User: Which surface of this putative acetyltransferase from Paracoccaceae does the 64-residue minibinder cover?

Target: MTNAPDQFDISIGNPLSSELDLLFERHVVAMHADTPPESIHMMPRETLVSPEITFFVMRRGPKPVAMGALKRLDPSHGELKSMHVLSELRGQGLSRRLLDHMVAHARAQGLRRLSLETGAQPSFQAARGLYQRAGFAECPPFANYRLDPNSVYMTLML

Starting binder: QDEDDDESDYFDADDDDDDLYAIKILIRILIRMLKNGDTSSKTFRRLLRNLIRIIRRYFRRRRR

This is the structural model for those sequences.
Amino acid sequence: MTNAPDQFDISIGNPLSSELDLLFERHVVAMHADTPPESIHMMPRETLVSPEITFFVMRRGPKPVAMGALKRLDPSHGELKSMHVLSELRGQGLSRRLLDHMVAHARAQGLRRLSLETGAQPSFQAARGLYQRAGFAECPPFANYRLDPNSVYMTLML
Amino acid sequence: QDEDDDESDYFDADDDDDDLYAIKILIRILIRMLKNGDTSSKTFRRLLRNLIRIIRRYFRRRRR
Repeated sequence: MTNAPDQFDISIGNPLSSELDLLFERHVVAMHADTPPESIHMMPRETLVSPEITFFVMRRGPKPVAMGALKRLDPSHGELKSMHVLSELRGQGLSRRLLDHMVAHARAQGLRRLSLETGAQPSFQAARGLYQRAGFAECPPFANYRLDPNSVYMTLML
Repeated sequence: QDEDDDESDYFDADDDDDDLYAIKILIRILIRMLKNGDTSSKTFRRLLRNLIRIIRRYFRRRRR
């Protein structure tokens, strides 16, 4: 065990905990700043307590710094949603650590495929790059998604 | 669910709850930006634009 302030830990958390307010606010701003509302597929915070959702929080010591949700679409297929890392902590590989943790969890739960929707706009290029480097590939819209010029759909076989 | 984009006349109560959630949180954020004097930013204008569009969509659905 090293110093707690320098350690990042990932655990399942309660999406309704007020300590996550900053993360949820930052995620809302990021989505609405560059995407028309018709193209936004953000789940309301209170729906993240549903039985099909596993919600992950990354903490630096006691402080939440990143979050992500895994939504089970069916027995073999999961969707990554609500992914966000505080911008002031970028450049430390935290997005990739969180993603790898969630992929490992999905595999352990018997999922065979993970999919996601992210923005097509330049402001989302870092996110698309992250998923590509992690092995996700572009795919057609999945579940009830439709083609949208503001959306890229990506998938990873587990 | 965020993934329901079927365009039917059927009124989905979950779509209303999703819009109301977005309206509430956008208003809170915009008020905070106003208090901080952060109103000339591209982000402020885009959040406000999206709020107005969601409000219009919300009331359009209630009229059907």

Expert: Its two helices lie across a helical stretch of the target bearing E25, V28, V29, H32 and A33, and the loop from D34 to P44 that follows. All structures and binding effects here are model predictions, and experiments might show otherwise.

User: The first trial is I25M+R57M. Binder I25, in helix 1, touches target V28, while R57, in helix 2, grazes target P37 and E38. Is binding tightened or loosened?

Expert: Tightened, the predictions suggest, so both substitutions stay. M25 reaches target E25 as well as V28, and M57 rests against P37 and E38. Flexible, nonpolar methionine probably fits these surfaces better, though either change could be responsible.

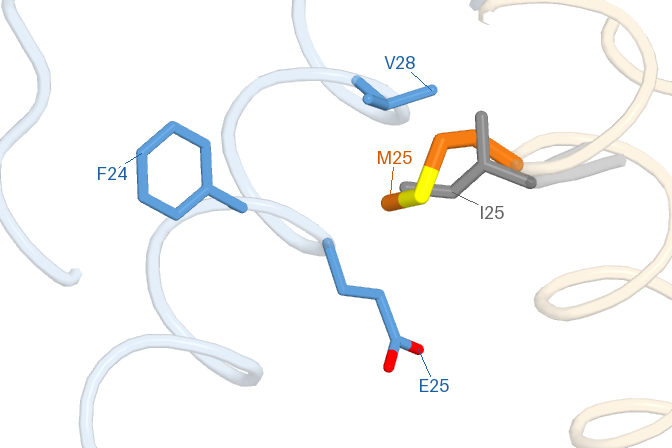
I25M beside target F24, E25 and V28, with the old side chain gray, the new one orange and target residues blue. The close-ups each come from a single predicted structure, whose polar contacts are dashed; the description keeps to bonds found in a majority of the models.

User: Consider Y21V+I29H, both in helix 1. Y21 lies against target M42, P44 and R45, and I29 against target E25, V28 and V29. Does this raise, lower or preserve binding?

Expert: It lowers predicted binding sharply, leaving no reliable placement for the binder. Valine is much smaller than tyrosine and histidine more polar than isoleucine, so both patches may suffer.

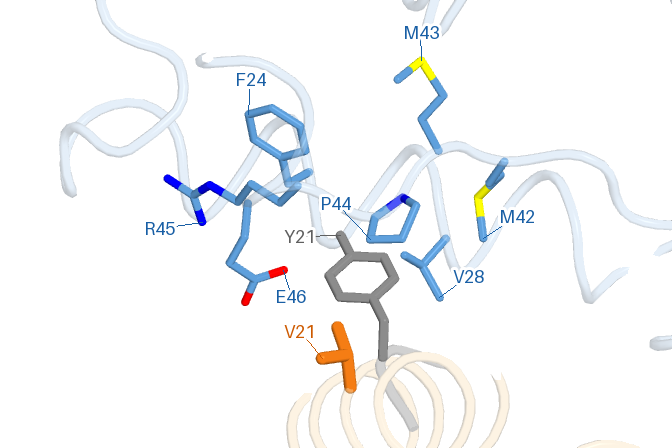
Y21V near target M42, P44 and R45.

User: Binder M25 contacts target E25 and V28, and L26 contacts target V28 and H32. Is M25L+L26N an upgrade over the best design so far?

Expert: No, it's a large predicted downgrade, with the binder's position uncertain. Polar asparagine plausibly covers V28 poorly, though leucine's branched shape could also matter.

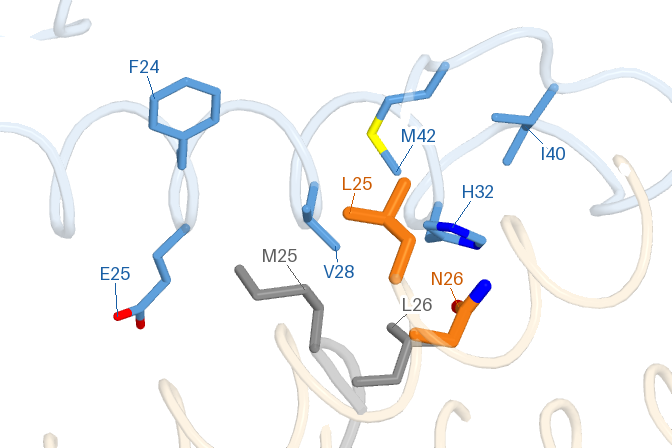
M25L+L26N, overlaid on the earlier design's pose, near target E25, V28 and H32.

User: Y21M+R46D replaces that tyrosine and a helix 2 arginine, which touches target A33, hydrogen-bonds to its backbone and forms a salt bridge with target D34. Tighter or looser?

Expert: Much looser, as modelled. M21 touches target P44 and E46 but misses M42 and R45. Binder D46 hydrogen-bonds to the backbone of D34, yet puts like charges together. Lost ring packing and repulsion may both hurt, despite a new bridge from binder K42 to D34.

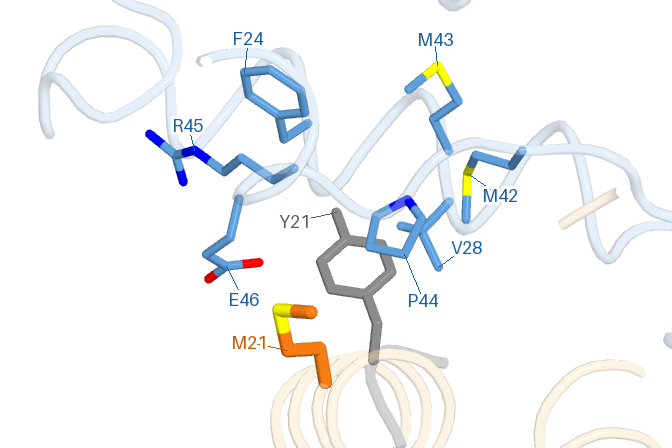
Y21M near target M42, P44, R45 and E46.

User: Consider I29K+L47W. Binder I29 covers target E25, V28 and V29, while L47, in helix 2, covers target V29 and H32. What happens to binding?

Expert: It is predicted to fall steeply, and no dependable pose emerges. Lysine brings charge to a hydrophobic patch, and tryptophan may be too bulky.

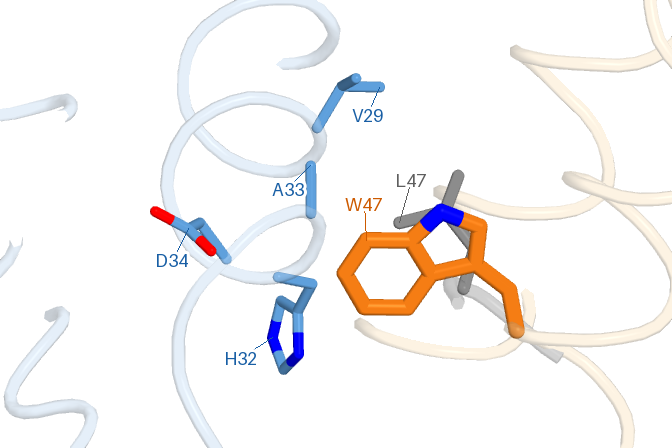
L47W, overlaid on the earlier design's pose, near target V29, H32 and A33.

User: In helix 2, T43 brushes target V29, and R53 lies on target P37 and pairs with E38. Is T43Y+R53I an upgrade?

Expert: No, a large computed downgrade. Y43 touches target A33, and I53 keeps P37 without the salt bridge. The ring may be awkwardly large here, but the contacts don't settle the cause.

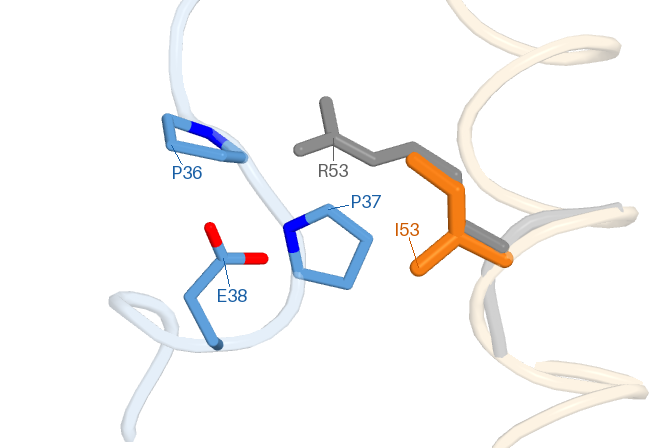
R53I near target P36, P37 and E38.

User: With D18E+T43L, is binding tightened or loosened? D18, in helix 1, touches target P44, and T43 still only skims target V29.

Expert: Tightened, going by the predictions, and this becomes the best design so far. E18 keeps P44, while L43 covers target V29 and A33, although binder R46, L47 and N50 lose some packing. Leucine likely suits that nonpolar patch, but its effect isn't isolated.

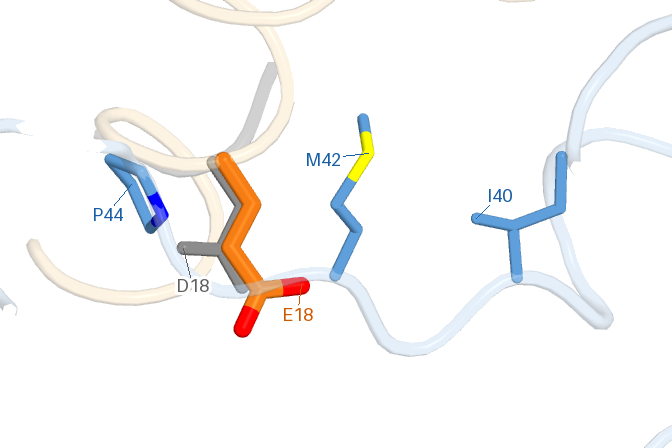
D18E near target I40, M42 and P44.

User: Consider L47A+N50D. Binder L47 rests on target H32. N50 touches target P37 and hydrogen-bonds to H32 and the backbones of H32 and T35. Is binding raised, lowered or preserved?

Expert: Lowered greatly in the prediction, with no convincing bound arrangement. Alanine removes bulk, and aspartate lacks the amide hydrogens that can bond to backbone carbonyls. Either could explain it.

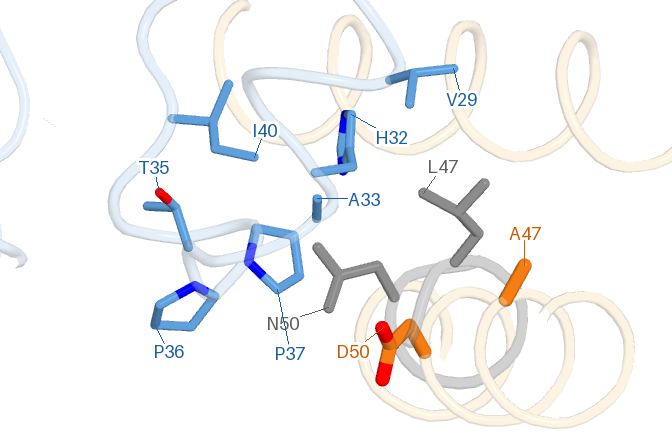
L47A+N50D, overlaid on the earlier design's pose, near target V29, H32, T35 and P37.

User: D15, in helix 1, has no lasting target contact, and I54, in helix 2, sits against target P37. Does D15R+I54T upgrade the best design so far?

Expert: Yes, it's a predicted upgrade, and both carry forward. R15 hydrogen-bonds to the backbone of target P37 and I40, while T54 only grazes H32 and P37. Binder L47, N50 and M57 regain packing, though K24 and R46 lose salt bridges. Arginine's reach to the loop may be what helps.

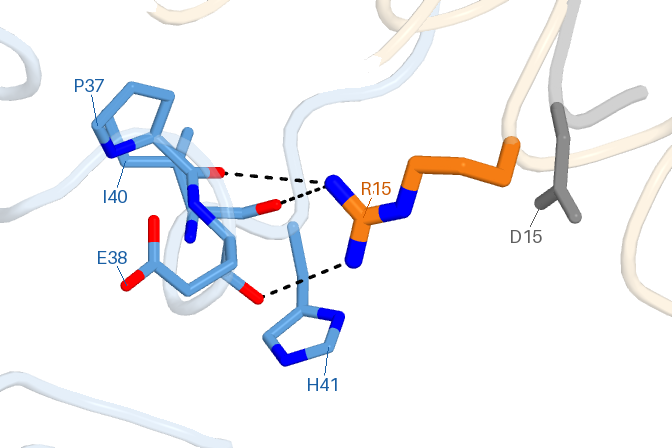
D15R near target P37, E38, I40 and H41.

User: Binder D5, in a loop, now makes no steady contact, and D17, in helix 1, hardly reaches target P44. Does D5A+D17A tighten or loosen binding?

Expert: Seemingly neither, by prediction, so it isn't kept. The alanines are just as detached, suggesting these side chains contribute little.

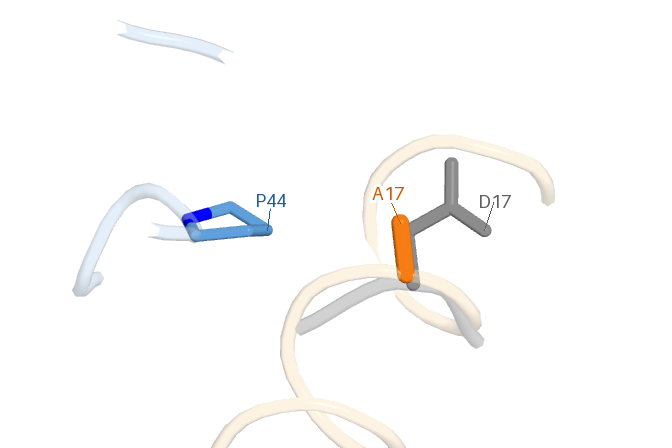
D17A near target P44.

User: Consider Y21L+A22K. Binder Y21 now spans target V28, M42, P44 and R45, and A22 lightly touches target H32 and M42. Which way does binding go?

Expert: Far down, as computed. L21 contacts only target P44 and E46, K22 touches P44, and binder R15 loses its backbone bonds. Every tyrosine replacement so far accompanies a large drop, hinting that its broad ring matters, though none is tested alone.

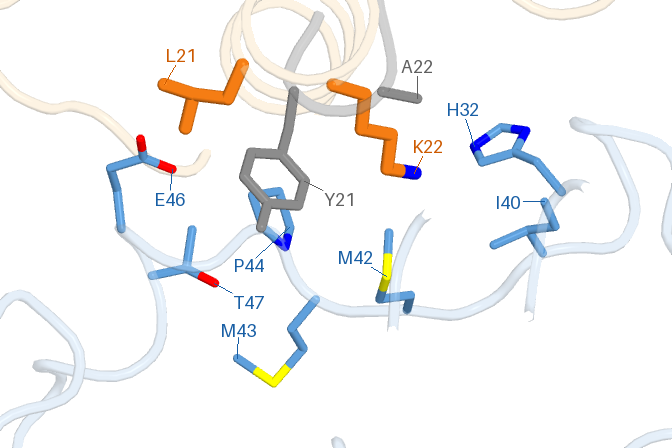
Y21L+A22K near target H32, M42, P44 and E46.

User: Binder L43 covers target V29 and A33, and R53 contacts target P37 and bridges to E38. Is L43K+R53Q an upgrade?

Expert: No, it's a predicted sideways move and is set aside. K43 retains V29, Q53 retains P37, and binder K24 gains a bridge to target E46. The E38 bridge looks dispensable, so its loss alone probably doesn't explain T43Y+R53I.

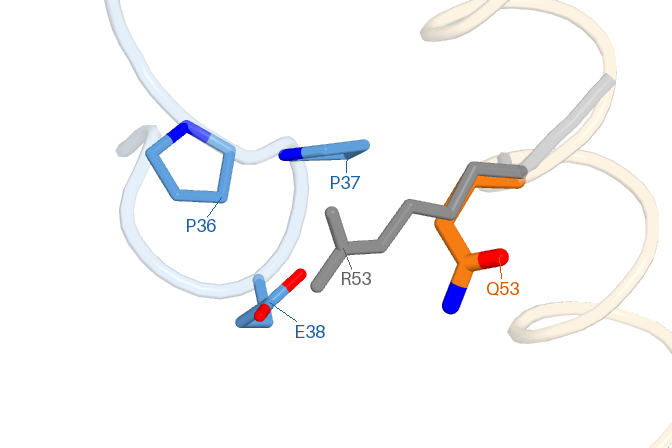
R53Q near target P36, P37 and E38.

User: With M25E+L47K, is binding tighter or looser? Binder M25 lies on target E25 and V28, and L47 on target V29 and H32.

Expert: Far looser in the model, which cannot place the binder with confidence. Both changes put charge against valines, and the new glutamate may also repel target E25.

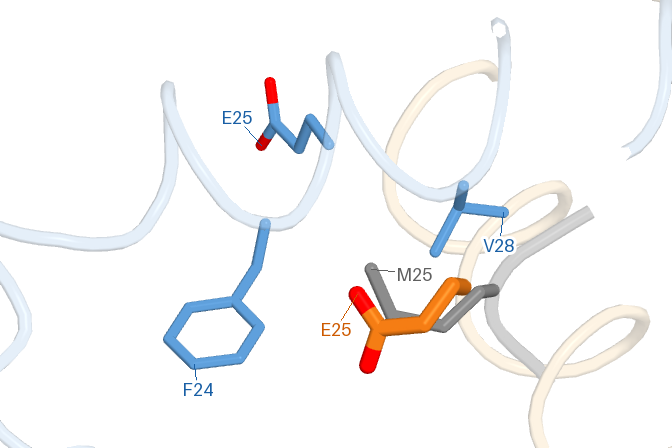
M25E near target F24, E25 and V28.

User: Consider M25I+R32I. It restores the original residue where M25 meets target E25 and V28, and replaces a helix 1 arginine paired with target E25. Does binding rise, fall or hold?

Expert: Predicted binding falls a long way. I25 touches both of methionine's partners, but I32 makes no steady contact and binder I29 slips off target V28. The lost salt bridge is a likely cause, though the reversion may contribute.

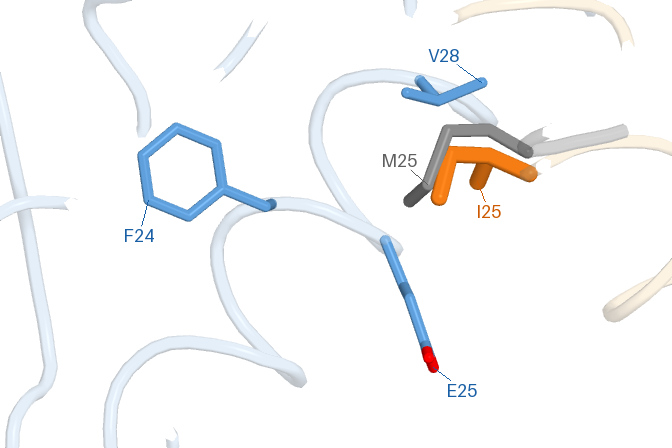
M25I near target F24, E25 and V28.

User: Y10, in helix 1, has no regular target contact, whereas L47 packs against target V29 and H32. Is Y10K+L47S an upgrade?

Expert: No, the predictions show a large downgrade. Neither new residue holds a contact, binder L43 leaves target A33, and N50 loses its bond to target T35. Serine is probably too small and polar to replace leucine.

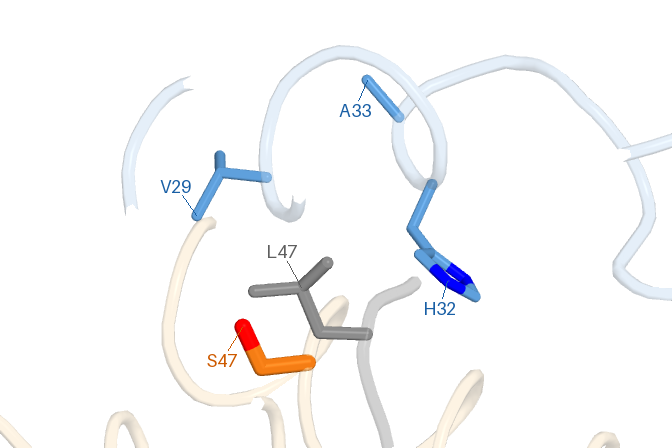
L47S near target V29, H32 and A33.

User: Y10L+R46K changes that same tyrosine and the binder arginine resting on target A33. Is binding tightened or loosened?

Expert: Neither, as far as predictions go, so the best design so far stands. L10 stays clear of the target, K46 bridges to target D34, and binder K24 to target E46. Position 10 appears tolerant, which further implicates L47S in the previous trial.

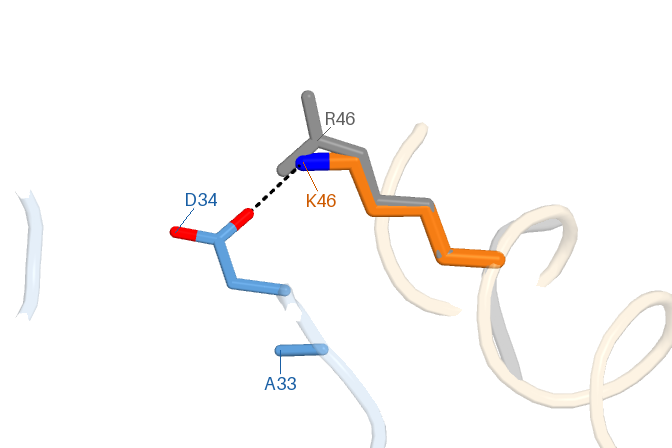
R46K near target A33 and D34.

User: Which design comes out best overall?

Expert: The one carrying D15R+D18E+I25M+T43L+I54T+R57M, predicted to bind far better than the start, with a confidently modelled interface.

Its sequence: QDEDDDESDYFDADRDDEDLYAIKMLIRILIRMLKNGDTSSKLFRRLLRNLIRTIRMYFRRRRR

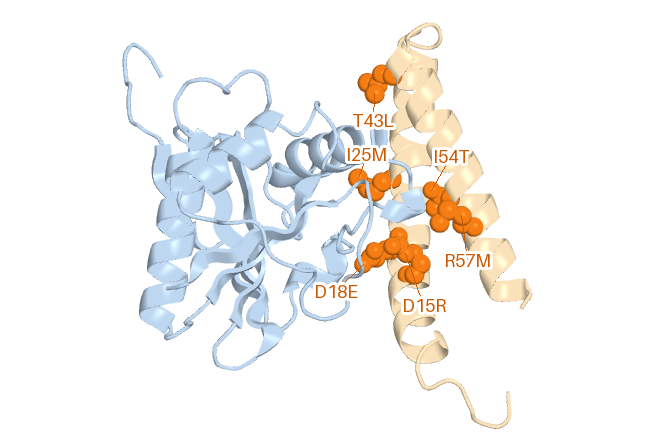
The whole final complex, with the target pale blue, the binder pale orange and side chains that differ from the start as orange spheres.

User: What does this target want from a binder?

Expert: The predictions favor medium-sized hydrophobic side chains over target V28, V29 and H32, supplied by binder M25, L26, I29 and L47. Along the target's loop, they favor a broad ring at binder position 21 against M42 and P44, asparagine at 50 and arginine at 15 for backbone hydrogen bonds, and methionine at 57 against P37. Binder R32 supplies a positive partner for target E25.

Binder positions 5, 10 and 17 look permissive, while 43 accepts leucine or lysine, 46 arginine or lysine, and 53 arginine or glutamine. Since substitutions come in pairs, these individual preferences are inferences. The predictions argue against charged, polar or badly sized residues in the hydrophobic center, replacing binder Y21 or R32, and placing acids beside target E25 or D34.